User: This nanobody is designed against the formate-dependent nitrite reductase complex nrfFG subunit from Pasteurellaceae, possibly a single domain of it. How does the starting design sit?

Target: MRSSKNKLRTDPNNAETWLQLGEAYVQNNEFDSALVAYSNAEKLSGSKPNILGLAATALYYQAGQQMTPKVEQLLNEALAKDKNEVSSLSLLATIALENRQYQQAGMYLQQLLDSGNAAVDRRSVIQRMKMLDFLQRGKKGQNP

Starting nanobody: EVQLVESGGGLVQAGGSLRLSCVASGINIYEEWMAWYRQPPGNERDWVATIYRGIIVYADSVKGRFTVSRDNAKNTLYLQMNSLEPEDTATYYCWDEGNDIWGQGTLVTVSS

Folding the sequences together gives this model.
């Protein structure tokens, strides 16, 4: 976060640095600040699918982890522009997992892996697939 | 070296509240699959909750009563336990799945 803030003080017209700052804000639960950063990136580069997916993610958490109509609209627009948009699929997998829709979560995670997109954090996806498998075993009545 | 240190355990009456801490070193807790487990006396360790980045999931037995949170600046994981019951009596551990490292545990005793 601090490094991205410093870079923007010297070059505020860098869309990628705004996106990195926004992601750091989301990581720290500062969703209002994240949305401002994403708005700045959008002003510089347009409403690209990755910006739409990142904004949908920040809005989802700002709303208290709710699929609001606005979150759904942004996800639909991002995926219409790029069916394999990484942030959108990642958020959909998270929502499915939180709602105990394990098959659906697995489908989104597998789509991320199959996309071949360099932006996919493959280690993170594998960890989430492990988490999904763990929760499915627990939901089938696993007890000591 | 990865190290996890739990604290905050103690004796509490049923219906009471307690907050546990797990201070981590050698890792970034946001980037790790972290979990709380508990081991009741004479029993196996039971999963309590998991946190990975923005994802938090609870065991059914604690959902609605326990809350996991984290302070990334302090590299510390928390477990807020409310409406405690005698069956919550256990040694509570934090766990880093990626390195397979456990803390030493902190004892919680809930009296009726």
């Amino acid at each position: 976060m601090r490094s991205s803030k410093n870079k923007l003080r010297t070059d505020p017209n860098n869309a990628e640095t705004w996106l990195q700052l926004g992601e750091a804000y989301v990581q720290n639960n500062e969703f209002d600040s994240a949305l401002v950063a994403y708005s700045n990136a959008e002003k510089l580069s347009g409403s690209k699918p990755n910006i739409l997916g990142l904004a949908a993610t920040a809005l989802y958490y700002q709303a208290g982890q709710q699929m609001t109509p606005k979150v759904e609209q942004l996800l639909n627009e991002a995926l219409a522009k790029d069916k394999n948009e990484v942030s959108s699929l990642s958020l959909l997998a998270t929502i499915a997992l939180e709602n105990r829709q394990y098959q659906q979560a697995g489908m989104y995670l597998q789509q991320l892996l199959d996309s071949g997109n360099a932006a996919v954090d493959r280690r993170s996806v594998i960890q989430r697939m492990k988490m999904l498998d763990f929760l499915q075993r627990g939901k089938k009545g696993q007890n000591p | 070296e990865v190290q996890l240190v739990e604290s905050g355990g103690g004796l509490v009456q049923a219906g009471g509240s307690l907050r546990l801490s797990c201070v981590a070193s050698g890792i970034n807790i946001y980037e790790e699959w972290m979990a709380w487990y508990r081991q009741p006396p004479g029993n196996e360790r039971d999963w309590v909750a998991t946190i990975y980045r923005g994802i938090i999931v609870y065991a059914d037995s604690v959902k609605g009563r326990f809350t996991v949170s984290r302070d990334n600046a302090k590299n510390t994981l928390y477990l807020q336990m409310n409406s405690l019951e005698p069956e919550d009596t256990a040694t509570y551990y934090c766990w880093d799945e990626g390195n397979d490292i456990w803390g030493q545990g902190t004892l919680v005793t809930v009296s009726s």

Model: It lies across a mostly helical surface. Binder Trp33, Trp47, Thr50, Tyr52, Arg53, Ile55, Val57 and Glu97 meet the target stretch from Asp121 to Leu135, while binder Tyr30 and Asn72 reach target Gln27. Numbering runs sequentially along each chain, without an antibody scheme. All structures and outcomes here are computational predictions of the interface, not measurements.

User: The first round is Y30L. Binder Tyr30, in CDR1, rests against target Gln27. What happens?

Model: The variant ranks far worse, and the starting design stays the incumbent. No reliable pose emerges, hinting that leucine cannot replace the flat ring.

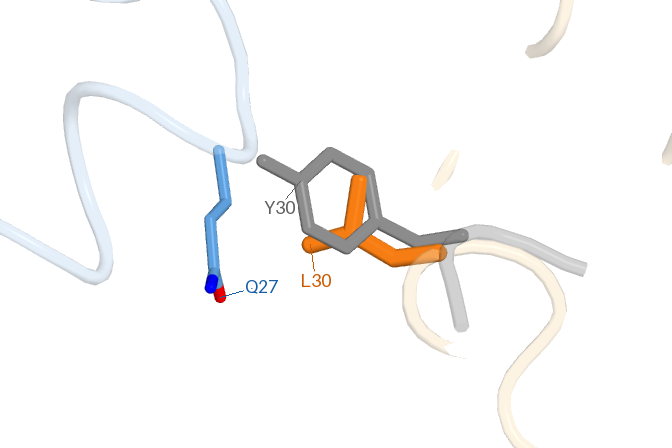
Y30L beside Gln27, with the old side chain gray, the new one orange and target residues blue. Throughout, dashed lines are the polar contacts of just the one model drawn; some don't hold up in repeat predictions, and the text doesn't count them.

User: What about Y30H, at that same contact with Gln27?

Model: It also ranks far worse. The placement is again uncertain, so a smaller, more polar ring seems insufficient.

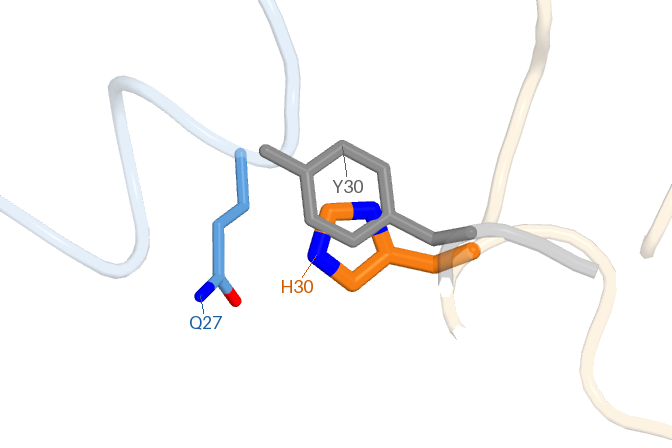
Y30H with target Gln27.

User: Binder Glu97, in CDR3, hydrogen-bonds to target Gln127 and forms a salt bridge with Lys130. How does E97Y fare?

Model: It is expected to enhance affinity and becomes the incumbent. Tyr97 gives up both polar links and lies against target Pro144. Aromatic rings pack well on proline, which may outweigh the lost salt bridge.

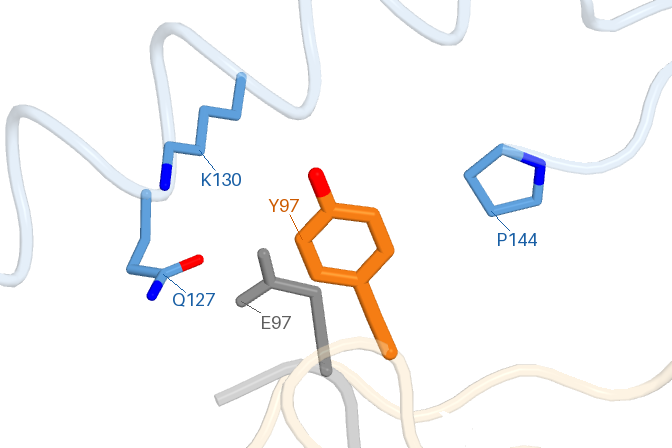
E97Y with target Gln127, Lys130 and Pro144.

User: Next door, binder Gly98 has no consistent target contact. What does G98N do?

Model: It ranks better and is carried forward with E97Y. Asn98 hydrogen-bonds to target Gln127, probably helping by supplying the partner that residue lost with Glu97.

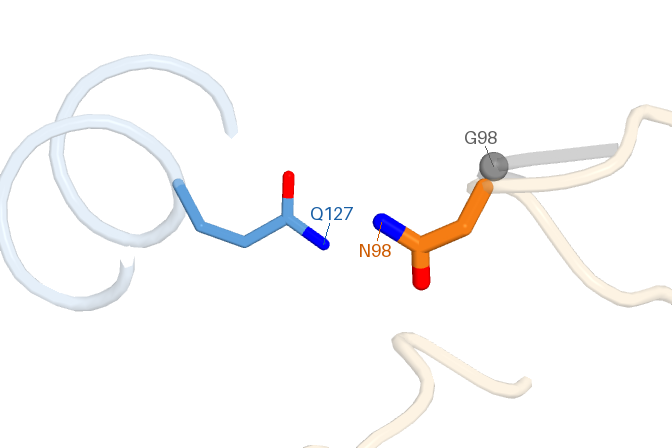
G98N with target Gln127.

User: Binder Tyr58, in CDR2, only grazes target Arg100. And Y58R?

Model: This ranks worse and is dropped. Arg58 forms a salt bridge with target Glu98, packs against Gln65 and makes backbone hydrogen bonds to Glu98 and Arg100. But the binder shifts, losing the Tyr52 hydrogen bond to target Ser124 and the Trp47 contact with target Phe134. Those losses may outweigh the gains.

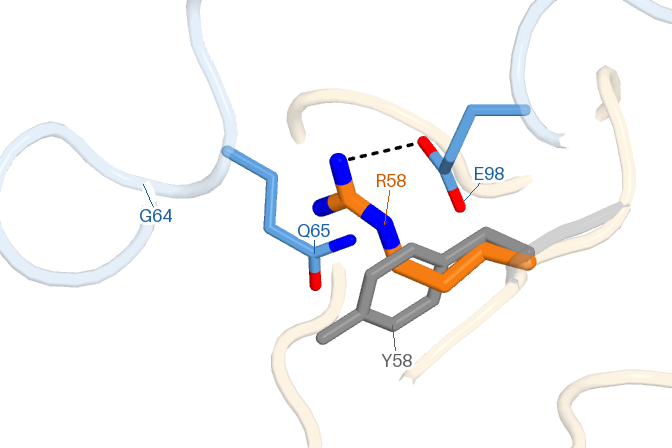
Y58R with target Gly64, Gln65 and Glu98, the old binder overlaid on the new pose.

User: Binder Tyr52, in CDR2, hydrogen-bonds to target Ser124 and packs against it, Gln127, Arg128 and Met131. What comes of Y52S?

Model: Affinity is expected to fall sharply, so Tyr52 stays. The prediction settles on no dependable pose. Serine keeps a hydroxyl but presumably lacks the reach and surface to cover this helix.

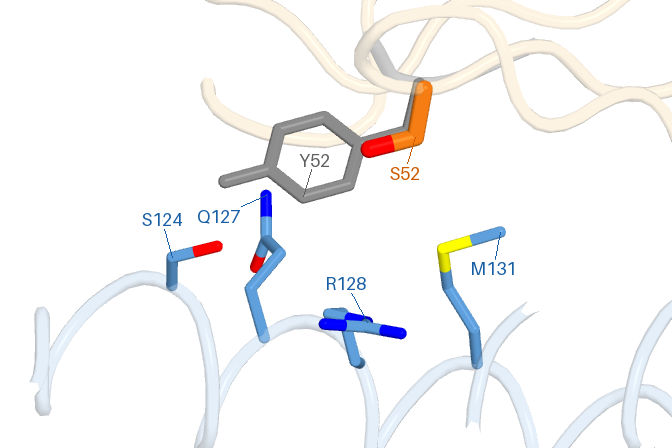
Y52S overlaid on the earlier design's pose, with target Ser124, Gln127, Arg128 and Met131.

User: Binder Gly54, also in CDR2, makes a backbone hydrogen bond to target Tyr61. How does G54L compare?

Model: It ranks better, joining E97Y and G98N in the incumbent. Leu54 packs against Tyr61 in place of the hydrogen bond. Covering that ring with a nonpolar side chain likely explains the gain, even though binder Trp33 and Trp95 lose contacts at the target's C-terminal end.

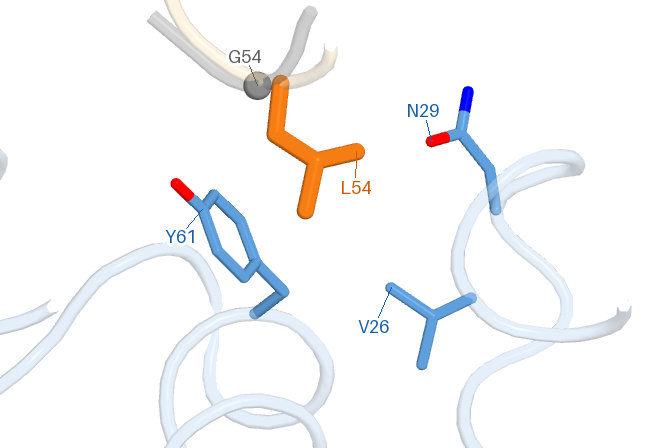
G54L with target Val26, Asn29 and Tyr61.

User: Binder Ile55 now sits against target Leu97 and Arg128. What about I55L?

Model: The ranking is about level, and the incumbent keeps Ile55. Leu55 holds on to Leu97 and trades Arg128 for target Thr94 and Met131. This patch appears to accept either hydrophobic shape.

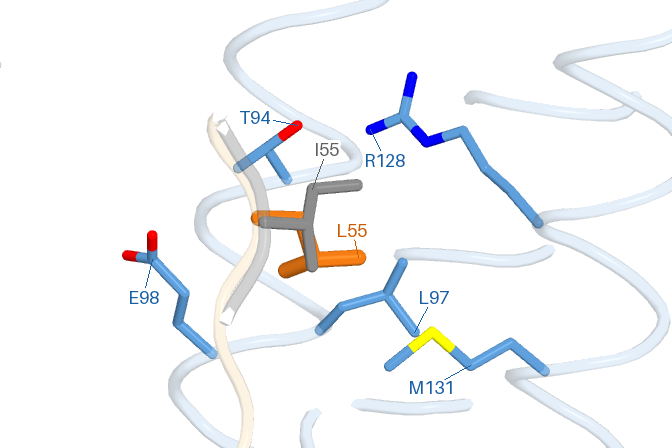
I55L with target Thr94, Leu97, Glu98, Arg128 and Met131.

User: Binder Tyr52 still bonds to target Ser124 and covers Gln127, Arg128 and Met131. What does Y52V give?

Model: A design that ranks far worse. Val52 touches only Met131, and neighbouring binder Arg53 loses its own hydrogen bond to Ser124. Like serine, valine is probably too short to span the site.

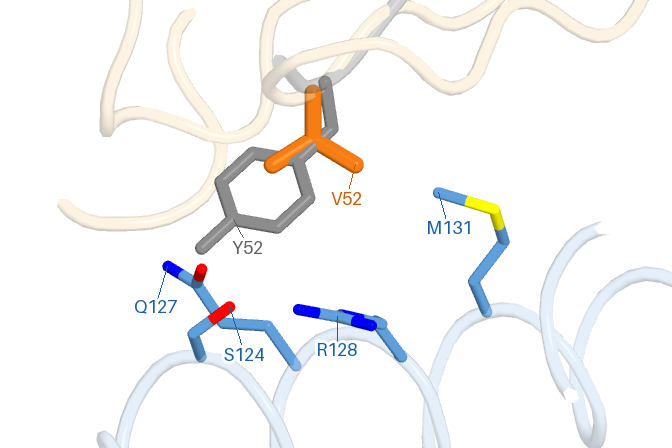
Y52V with target Ser124, Gln127, Arg128 and Met131.

User: How about Y30N, where the binder's tyrosine leans on target Gln27?

Model: It is expected to reduce affinity greatly. Asn30 hydrogen-bonds to Gln27, but binder Trp33 loses target Gln127 and binder Trp47 loses target Phe134. One polar link apparently cannot stand in for the ring.

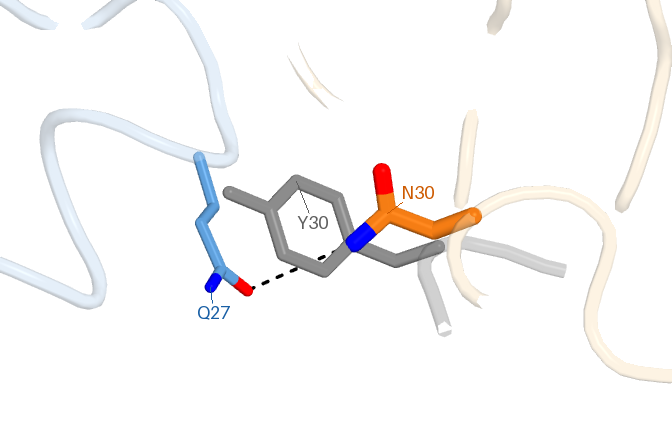
Y30N with target Gln27.

User: Binder Glu32, in CDR1, makes no lasting contact with the target. What follows from E32R?

Model: It ranks worse, leaving the incumbent unchanged. Arg32 finds no steady partner either, and contacts elsewhere reshuffle. They do not clearly explain the drop, though reversing the charge could matter indirectly.

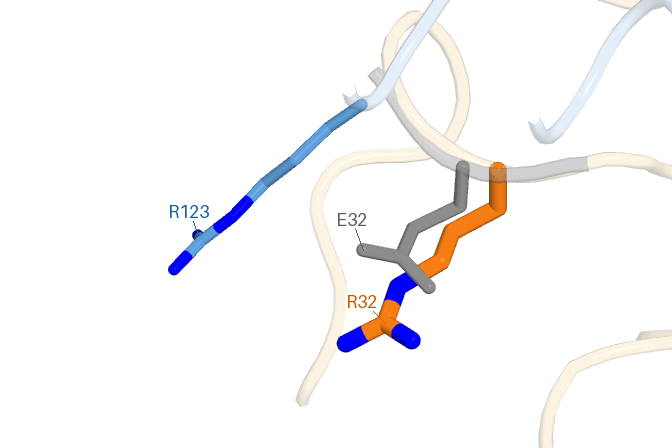
E32R with target Arg123.

User: And Y30R, replacing the ring against target Gln27 with a positive side chain?

Model: That ranks far worse. Arg30 has no stable target contact, and the same two tryptophan contacts disappear as with Y30N. A long, flexible chain seems a poor replacement for a rigid surface.

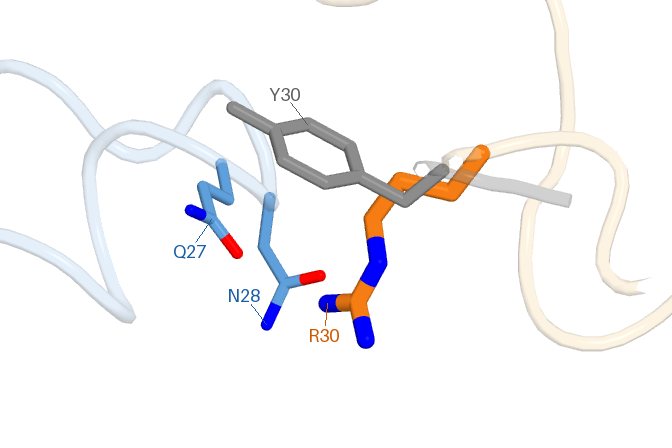
Y30R with target Gln27 and Asn28.

User: Binder Arg53, in CDR2, has a salt bridge to target Asp121 and a hydrogen bond to Ser124. What is the outcome of R53V?

Model: A large reduction in affinity is expected, so Arg53 stays. Val53 loses both links and gains no steady contact. These polar target residues likely need a long, positively charged hydrogen-bond donor.

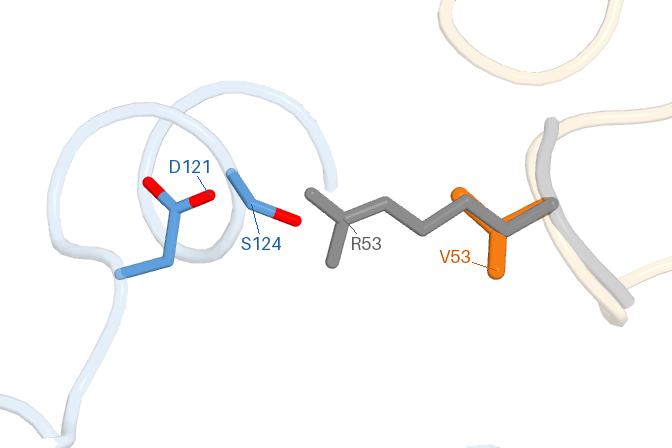
R53V with target Asp121 and Ser124.

User: Y30E swaps the tyrosine on target Gln27 for a negative side chain. Where does it rank?

Model: Far worse than the incumbent. Glu30 makes no consistent contact, the binder shifts, and those two tryptophan contacts go again. Since both charges fare badly, the missing tyrosine is the likelier cause.

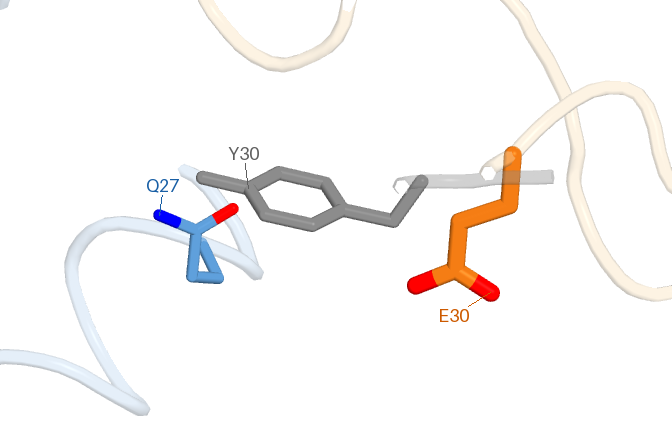
Y30E with target Gln27.

User: What about Y52W, given that binder Tyr52 bonds to target Ser124 and packs along its helix?

Model: It ranks far worse. Trp52 packs against Ser124, Gln127, Arg128 and Met131, but the hydrogen bond is gone. Taken with serine and valine, this suggests the site needs both a ring of tyrosine's size and its well-placed hydroxyl.

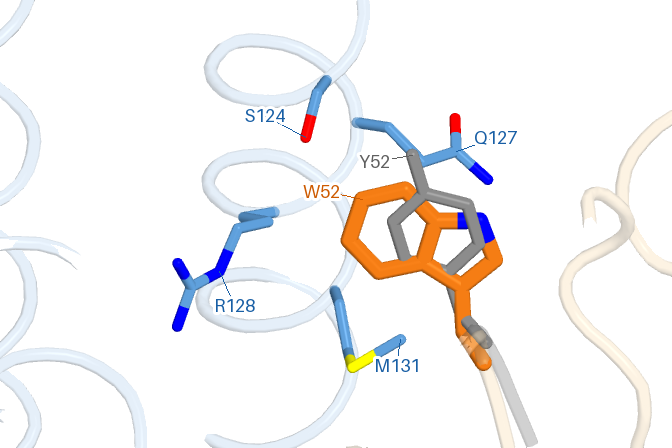
Y52W with target Ser124, Gln127, Arg128 and Met131.

User: How does Y30I do at the binder's packing contact with target Gln27?

Model: It is expected to reduce affinity substantially. Ile30 still touches Gln27, yet binder Trp33 and Trp47 again lose target Gln127 and Phe134. Tyrosine may help set the angle of the whole binder, though its one local contact does not fully explain such sensitivity.

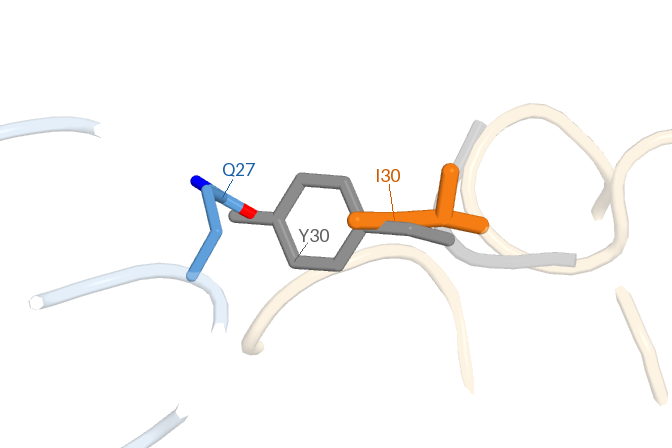
Y30I with target Gln27.

User: Binder Leu54 packs against target Tyr61. What happens with L54S?

Model: The variant ranks far worse, and Leu54 is kept. Ser54 still touches Tyr61 and regains the backbone hydrogen bond, while binder Asn72 loses its bond to target Asn28. With both glycine and serine trailing leucine, nonpolar bulk seems to matter more here than the backbone bond.

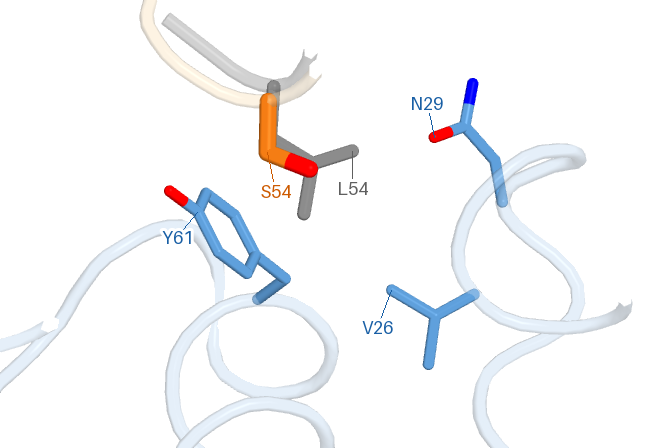
L54S with target Val26, Asn29 and Tyr61.

User: Which design is best overall?

Model: The one carrying G54L+E97Y+G98N. It ranks far better than the start, and its interface is predicted with confidence.

Final nanobody: EVQLVESGGGLVQAGGSLRLSCVASGINIYEEWMAWYRQPPGNERDWVATIYRLIIVYADSVKGRFTVSRDNAKNTLYLQMNSLEPEDTATYYCWDYNNDIWGQGTLVTVSS

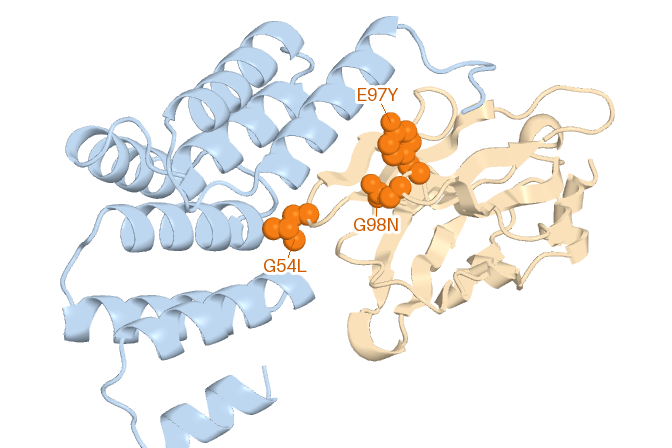
The final complex, with the target pale blue, the binder pale orange and side chains that differ from the start as orange spheres.

User: So what does this target want from a binder?

Model: The predictions favor tyrosine at binder position 52, lying along target Gln127, Arg128 and Met131 and bonding to Ser124, with Arg53 beside it pairing with target Asp121. They also favor Tyr30 against target Gln27, where every replacement tried ranks far worse.

Around these, they favor leucine at binder position 54 on target Tyr61, isoleucine or leucine at 55 on target Leu97, and asparagine at 98 bonding to target Gln127. Tyrosine is preferred to glutamate at 97, although its contact with target Pro144 is not a steady feature of the final model. Binder Trp33 and Trp47 cover the target's hydrophobic Met131, Phe134 and Leu135, but neither is tested by substitution.

The predictions argue against shrinking or enlarging Tyr52, replacing Tyr30, removing Arg53's charged reach, putting a small residue at 54, or introducing arginine at 32 or 58. A new hydrogen bond or salt bridge is not expected to enhance affinity by itself when established contacts are lost along the way.